# Residue swaps in a minibinder against Mov34/MPN/PAD-1

Target, Mov34/MPN/PAD-1 from Magnetospirillum: MILVDRSDLTAVCTAAEAAFPAEGCGLLVGRGDRIVRVRQIIPAENMERERRNDRFELDPRARFAAERAVRGGPDRIVGHWHSHPNGSPSPSPADIARAFEPEMIWLIVAVTQDADDLPRAKPPRAFRLDARTGMAQPVPLRLYPAAP

Starting minibinder, 67 residues: MLSDELDDLLVILYYAFMAIRRRGRGTRRAEKEFYEFYKEAKKVDTPSEIIKVFKKYQKKANELIKQ

A model of the two together, with the target as the first chain:
Amino acid sequence: MILVDRSDLTAVCTAAEAAFPAEGCGLLVGRGDRIVRVRQIIPAENMERERRNDRFELDPRARFAAERAVRGGPDRIVGHWHSHPNGSPSPSPADIARAFEPEMIWLIVAVTQDADDLPRAKPPRAFRLDARTGMAQPVPLRLYPAAP
Amino acid sequence: MLSDELDDLLVILYYAFMAIRRRGRGTRRAEKEFYEFYKEAKKVDTPSEIIKVFKKYQKKANELIKQ
């Protein structure tokens, strides 16, 4: 199960819409094992954003800086989010094939256009992905703290 | 400033490995060396550590390019 702060999830959706028609992405910082609490979203540039809309490459400088920023504290990089401007709600075979980290949370944000061609993020979906096996398991995503 | 410039070394190697992988010569060795580079690059903090990782994997990337 993945717990995400309501404001962080809103920020992810907003960033996904703003990146359209390219894929948006960013890093997930948090803690836990069976229950992962996402405590921060770190922005990251998609290095493919001007080249193509069906792939992302998270800026390696952002990853290296984020690792140093969280080191020594209670949190770690637990995964990433990225958006699918084609509306797909799940990791693609290409995304899975390009994965190289053994265990990560993937937060996928499908983006579609409404009747006025404005990009709209759908509710994000969470997956546990193991690049060694190519297994992407959907997991429950819950808002934290819970709405009153 | 200095840590930013040293991170440029790690980024240069990152993209060197990406170019090797895109040439369709994505051998198991090239994929293994990239993964090991990336795992080490994520863990380094100090200029000395960054330079050690850069030198180690620059040599390995150059060997892969010559194949």
């Amino acid at each position: 199960m993945i717990l995400v702060d309501r404001s962080d999830l809103t920020a992810v959706c907003t960033a996904a819409e703003a990146a359209f028609p390219a894929e948006g992405c960013g890093l997930l910082v948090g803690r836990g094992d069976r229950i992962v609490r996402v405590r921060q979203i770190i922005p990251a540039e998609n290095m493919e954003r001007e080249r193509r809309n069906d792939r992302f490459e998270l800026d390696p400088r952002a990853r290296f800086a984020a690792e140093r920023a969280v080191r020594g504290g209670p949190d770690r990089i637990v995964g990433h989010w990225h958006s699918h401007p084609n509306g797909s709600p799940s990791p693609s075979p290409a995304d899975i094939a390009r994965a190289f980290e053994p265990e990560m949370i993937w937060l996928i944000v499908a983006v579609t256009q409404d009747a006025d061609d404005l990009p709209r993020a759908k509710p994000p979906r969470a997956f546990r992905l193991d690049a060694r096996t190519g297994m992407a398991q959907p997991v429950p995503l819950r808002l934290y703290p819970a709405a009153p | 400033m200095l840590s930013d410039e040293l991170d440029d070394l790690l980024v240069i190697l990152y993209y060197a490995f990406m170019a090797i992988r895109r040439r369709g010569r994505g051998t198991r060795r090239a994929e293994k060396e990239f993964y090991e580079f990336y795992k080490e690059a994520k863990k380094v903090d100090t200029p000395s550590e960054i330079i050690k990782v850069f030198k180690k994997y620059q040599k390995k990337a150059n060997e892969l390019i010559k194949q």

The site centered on a helical stretch of the target bearing Pro60, Arg61, Arg63, Phe64, Glu67 and Arg68, flanked by loop residues including Glu57, Arg71, Phe100 and Glu101. The binder faced it with two helices. All structures and binding effects described here were computed, not measured. Each design was made from and compared with the working design, the best one up to that point.

## F34I

Binder Phe34, on helix 2, packed against target Phe100. With isoleucine there, computed binding went down, and no reliable pose emerged. A β-branched side chain may fit this helical position poorly.

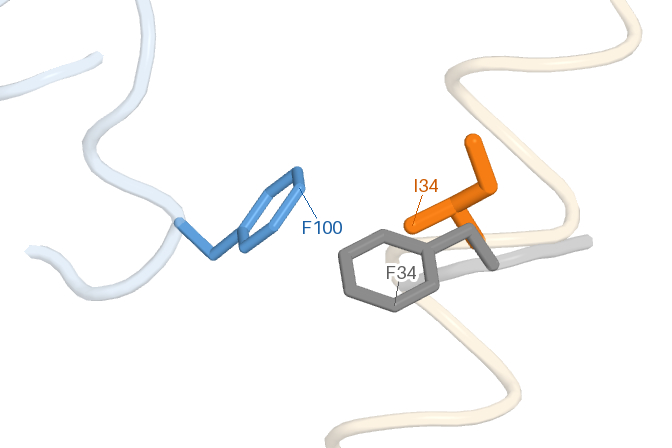
F34I beside target Phe100, with the old side chain gray, the new one orange and target residues blue. The close-ups each come from a single predicted structure, whose polar contacts are dashed; the text goes by what most predictions agree on, which may be fewer bonds.

## V11I

On helix 1, binder Val11 lay against target Pro60, Arg61 and Phe64. Predicted affinity was essentially unchanged. Isoleucine kept the same partners, suggesting room for the extra carbon, although binder Tyr14 lost its hydrogen bond to target Glu57.

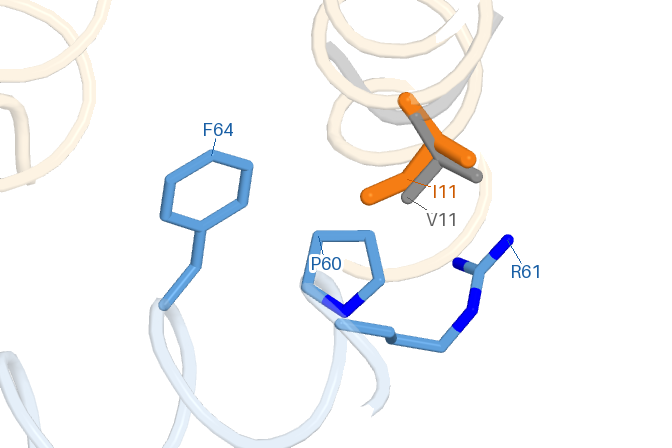
V11I with target Pro60, Arg61 and Phe64.

## Y15L/Y38H

Binder Tyr15 on helix 1 touched target Pro60, while Tyr38 on helix 2 contacted target Phe64, Phe100 and Glu101. The calculation disfavored the pair and gave no dependable pose. Polar histidine may suit the phenylalanines poorly, but the swaps were not separated.

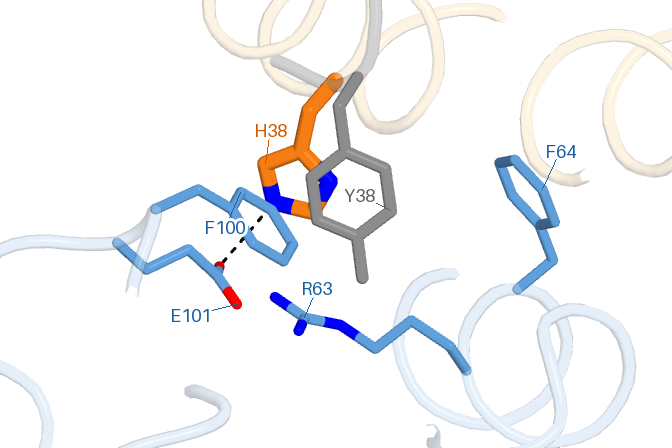
Y38H with target Arg63, Phe64, Phe100 and Glu101.

## D7Q/V44Q

Binder Asp7 on helix 1 formed a salt bridge with target Arg68, and the binder's loop residue Val44 grazed target Arg68 and Arg71. Together the swaps were expected to hurt. The pose was uncertain, leaving unclear whether the lost charge or the altered loop mattered.

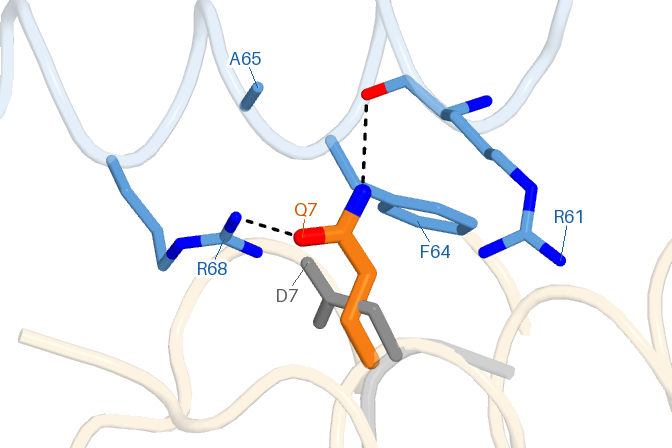
D7Q with target Arg61, Phe64, Ala65 and Arg68.

## V11H

Histidine replaced binder Val11, which rested on target Pro60, Arg61 and Phe64. Computed binding fell sharply, and the binder could not be placed with confidence. A polar ring was probably too bulky, or too costly to bury, where isoleucine had been tolerated.

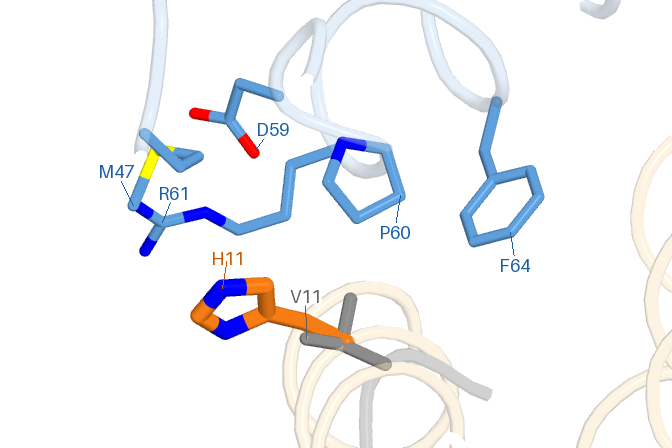
V11H with target Met47, Asp59, Pro60, Arg61 and Phe64.

## V11A/K42I

This design paired a swap at binder Val11, over target Pro60, Arg61 and Phe64, with one at Lys42 on helix 2. The lysine packed on target Glu67, formed a salt bridge with Glu101 and a backbone hydrogen bond with Arg71, and sat near the like-charged Arg63. Predicted affinity was higher, and this became the working design.

Ala11 touched only target Arg61. Ile42 kept the backbone bond and packed against target Arg63, Phe64 and Glu67. Trading a repulsion for nonpolar contact may have outweighed the lost salt bridge, though neither swap was tested alone.

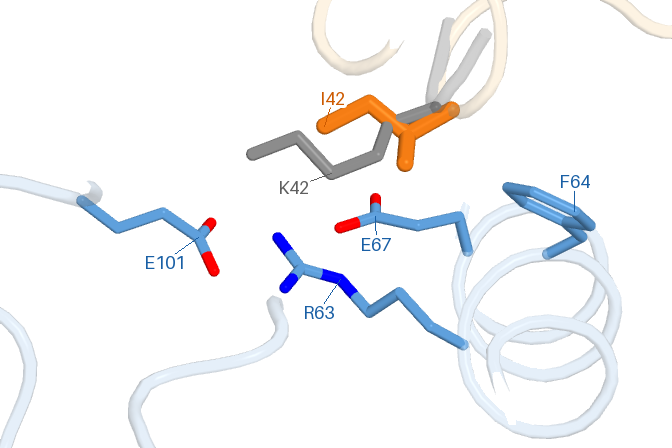
K42I with target Arg63, Phe64, Glu67 and Glu101.

## D7L

Binder Asp7 now touched target Phe64 as well as pairing with Arg68. Leucine left computed binding about level. It packed on target Arg61, while at target Glu57 a salt bridge from binder Arg22 replaced the contacts from Tyr14. Gains and losses may have cancelled, and Asp7 was retained.

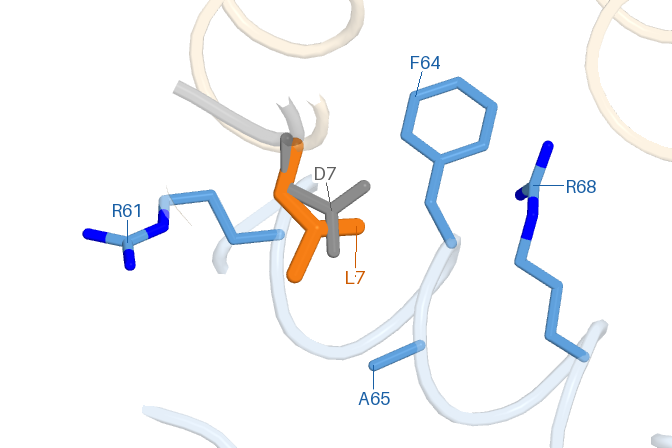
D7L with target Arg61, Phe64, Ala65 and Arg68.

## F34M

Binder Phe34, the neighbor of target Phe100, was changed to methionine. The calculation favored this swap, and it joined the working design. Met34 only brushed target Glu57, but binder Tyr15 gained a hydrogen bond to target Asp59 and binder Met18 packed on target Glu57. The flexible, unbranched side chain may have helped indirectly, by letting helix 1 settle.

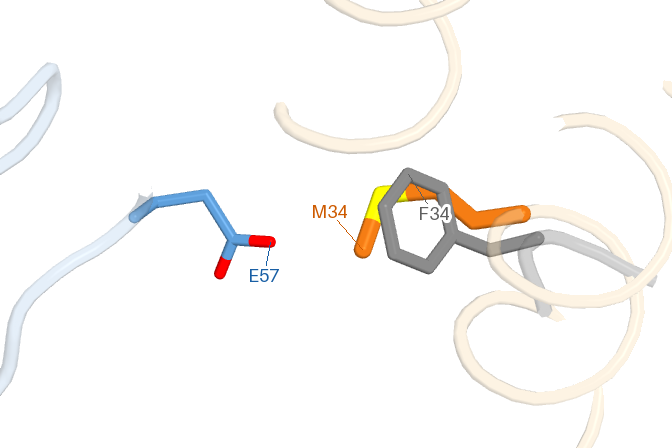
F34M near target Glu57, with the old binder laid onto the new pose.

## A41L

Binder Ala41 on helix 2 sat against target Phe64. Predicted affinity was much lower with leucine, and no trustworthy pose was found. The aromatic ring probably approached too closely to leave room for a large side chain.

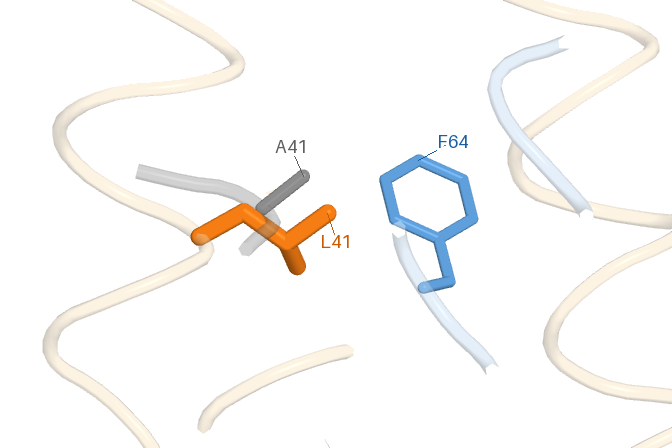
A41L beside target Phe64, with the variant laid onto the earlier design's pose.

## Y14H/Y38F

Binder Tyr14 on helix 1 hydrogen-bonded to target Glu57 and packed on it and Pro60. Binder Tyr38 lay against target Pro60, Arg63, Phe64 and Phe100. Computed binding went down with the two swaps. His14 kept only target Pro60, and Phe38 only target Arg63 and Phe64. Losing hold of either Glu57 or Phe100 could have contributed.

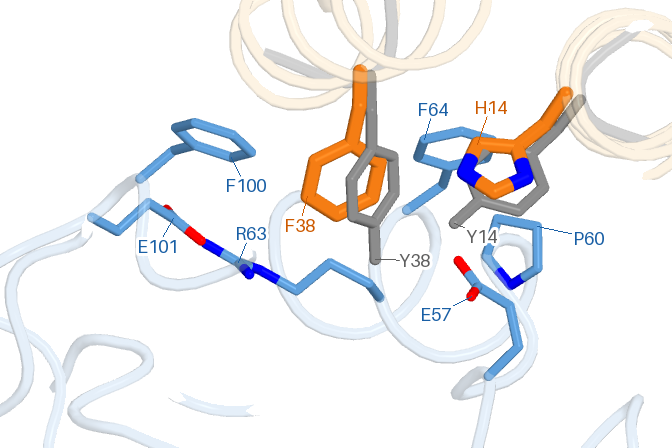
Y38F and Y14H with target Glu57, Pro60, Arg63, Phe64, Phe100 and Glu101.

## I42M

Binder Ile42 packed on target Arg63, Phe64 and Glu67 and bonded to Arg71 through its backbone. Methionine was expected to make little difference. It preserved those contacts and also reached target Phe100, suggesting that either nonpolar shape served. The working design kept isoleucine.

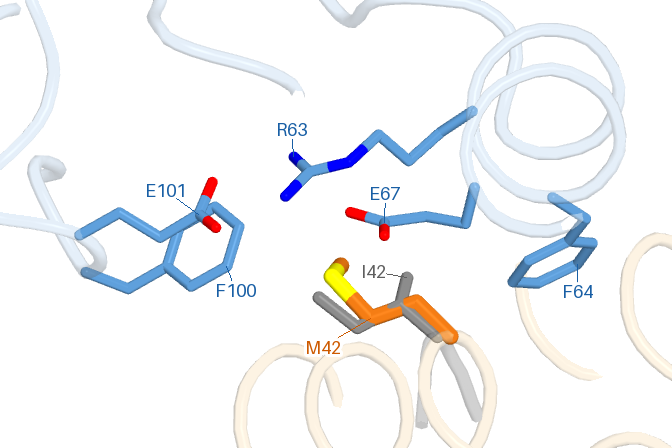
I42M with target Arg63, Phe64, Glu67, Phe100 and Glu101.

## M34L

Binder Met34 made only glancing contact with target Glu57. Its replacement by leucine was disfavored by the calculation. Leu34 had no stable target partner, and a new salt bridge between binder Arg22 and target Glu48 brought no net gain. The contacts did not explain the decline, though branching may again have fitted poorly.

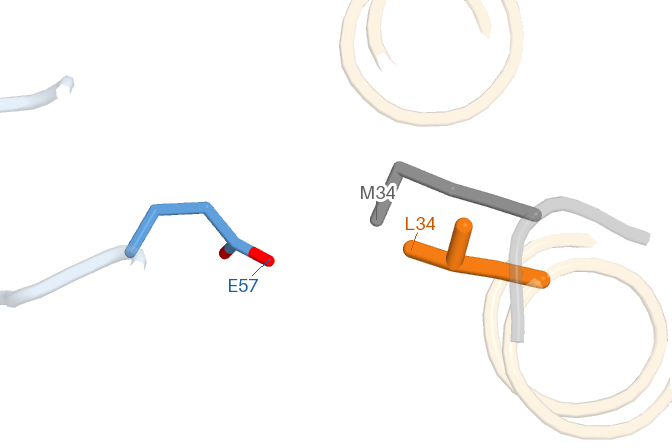
M34L near target Glu57.

## Y38L

Binder Tyr38 spanned target Pro60, Arg63, Phe64 and Phe100. With leucine, computed binding went up, and the swap was carried forward. Leu38 contacted just the two phenylalanines, and binder Tyr35 gained packing on target Glu57. A compact hydrocarbon side chain probably fitted the aromatic patch better, despite having fewer partners.

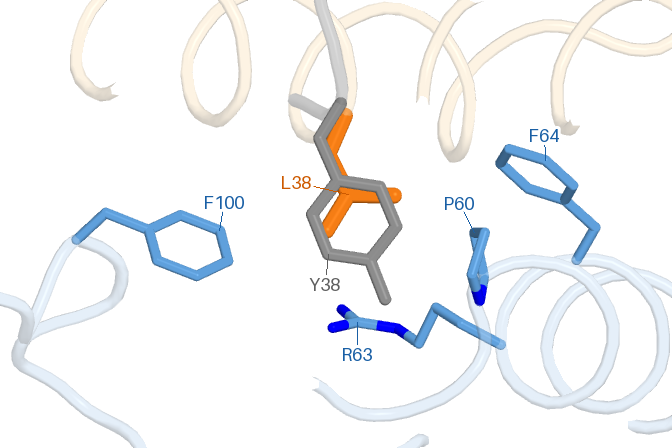
Y38L with target Pro60, Arg63, Phe64 and Phe100.

## R21H/G26P

Binder Arg21 on helix 1 formed salt bridges with target Glu48 and Glu57, close to the like-charged Arg55 and Arg98. Gly26, in a binder loop, had no lasting target contact. The pair was expected to hurt considerably. Neither new residue held the target, the pose shifted, and binder Tyr15 lost its hydrogen bond to target Asp59. The missing salt bridges, a loop stiffened by proline, or both could have been responsible.

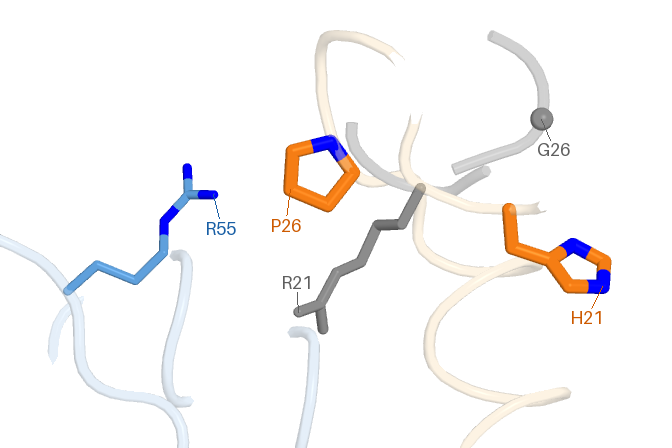
R21H and G26P with target Arg55, the old binder laid onto the new pose.

## Y14H

Binder Tyr14, which hydrogen-bonded to target Glu57 and lay against it and Pro60, was now swapped alone. The calculation strongly disfavored histidine. His14 kept the hydrogen bond and the Pro60 contact but no longer packed on Glu57. Binder Tyr35 also let go of Glu57, and binder Met18 of target Met47. The larger tyrosine ring seemed to support the surrounding interface in a way that a hydrogen bond alone could not.

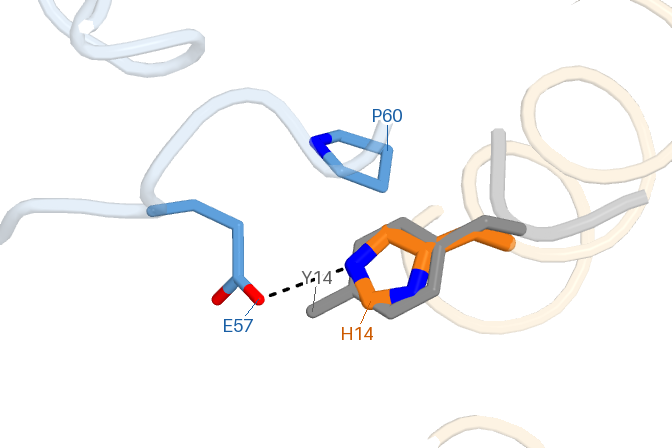
Y14H with target Glu57 and Pro60.

## Y14H/L38I

The same swap at binder Tyr14, the partner of target Glu57 and Pro60, was combined with one at Leu38, which touched target Phe64 and Phe100. Predicted affinity was lower than for the working design. In a shifted pose, His14 packed on both partners without the hydrogen bond, and Ile38 left target Phe100 for Arg63, Phe64 and Glu67. Binder Asp7 lost its salt bridge to target Arg68. Histidine alone could have accounted for the decline, so isoleucine's own effect remained unclear.

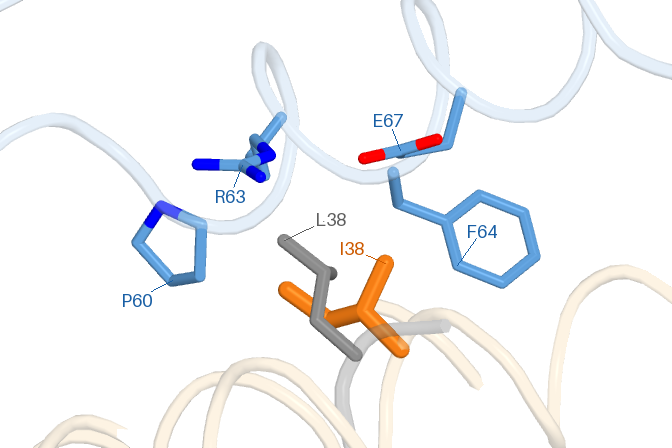
L38I with target Pro60, Arg63, Phe64 and Glu67, the old binder laid onto the new pose.

## E31A/K32D

On helix 2, binder Glu31 formed salt bridges with target Arg55 and Arg98 and packed on the latter, whereas Lys32 had no consistent target contact. Computed binding dropped steeply, with no credible pose. Removing the acid between the arginines was the likelier cause, although aspartate, a poor helix former, may have contributed.

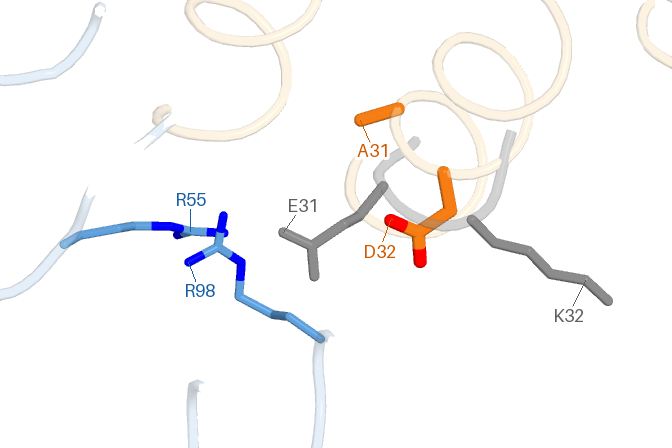
E31A and K32D with target Arg55 and Arg98, the variant laid onto the earlier design's pose.

## The final design and the target's preferences

The best design carried V11A/F34M/Y38L/K42I. Its modelled interface was confident, and its predicted affinity was far higher than that of the starting binder.

Final sequence: MLSDELDDLLAILYYAFMAIRRRGRGTRRAEKEMYEFLKEAIKVDTPSEIIKVFKKYQKKANELIKQ

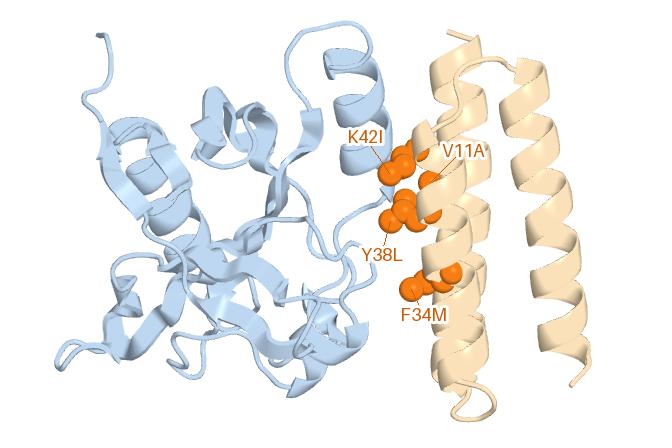
The final complex, with the target pale blue, the binder pale orange and side chains differing from the start as orange spheres.

The predictions favored a closely fitted nonpolar core over target Phe64 and Phe100, with leucine at binder position 38, alanine at 41, and isoleucine or methionine at 42. Position 11 accommodated small or medium aliphatic residues. Position 34 did best with methionine, despite little direct contact.

Around this core, the calculations favored tyrosine at binder position 14, over target Glu57 and Pro60, with binder Tyr15 and Tyr35 adding hydrogen bonds nearby. They also supported keeping binder Arg21 opposite target Glu48 and Glu57, and binder Glu31 opposite target Arg55 and Arg98, though both were changed only in paired swaps. Binder Asp7, Asp8 and Asp45 met other target arginines, but position 7 tolerated leucine.

On these predictions, the changes to avoid were histidine at binder positions 11 and 14, a bulky residue at 41, branched side chains at 34 and, less certainly, removal of the charges at 21 and 31.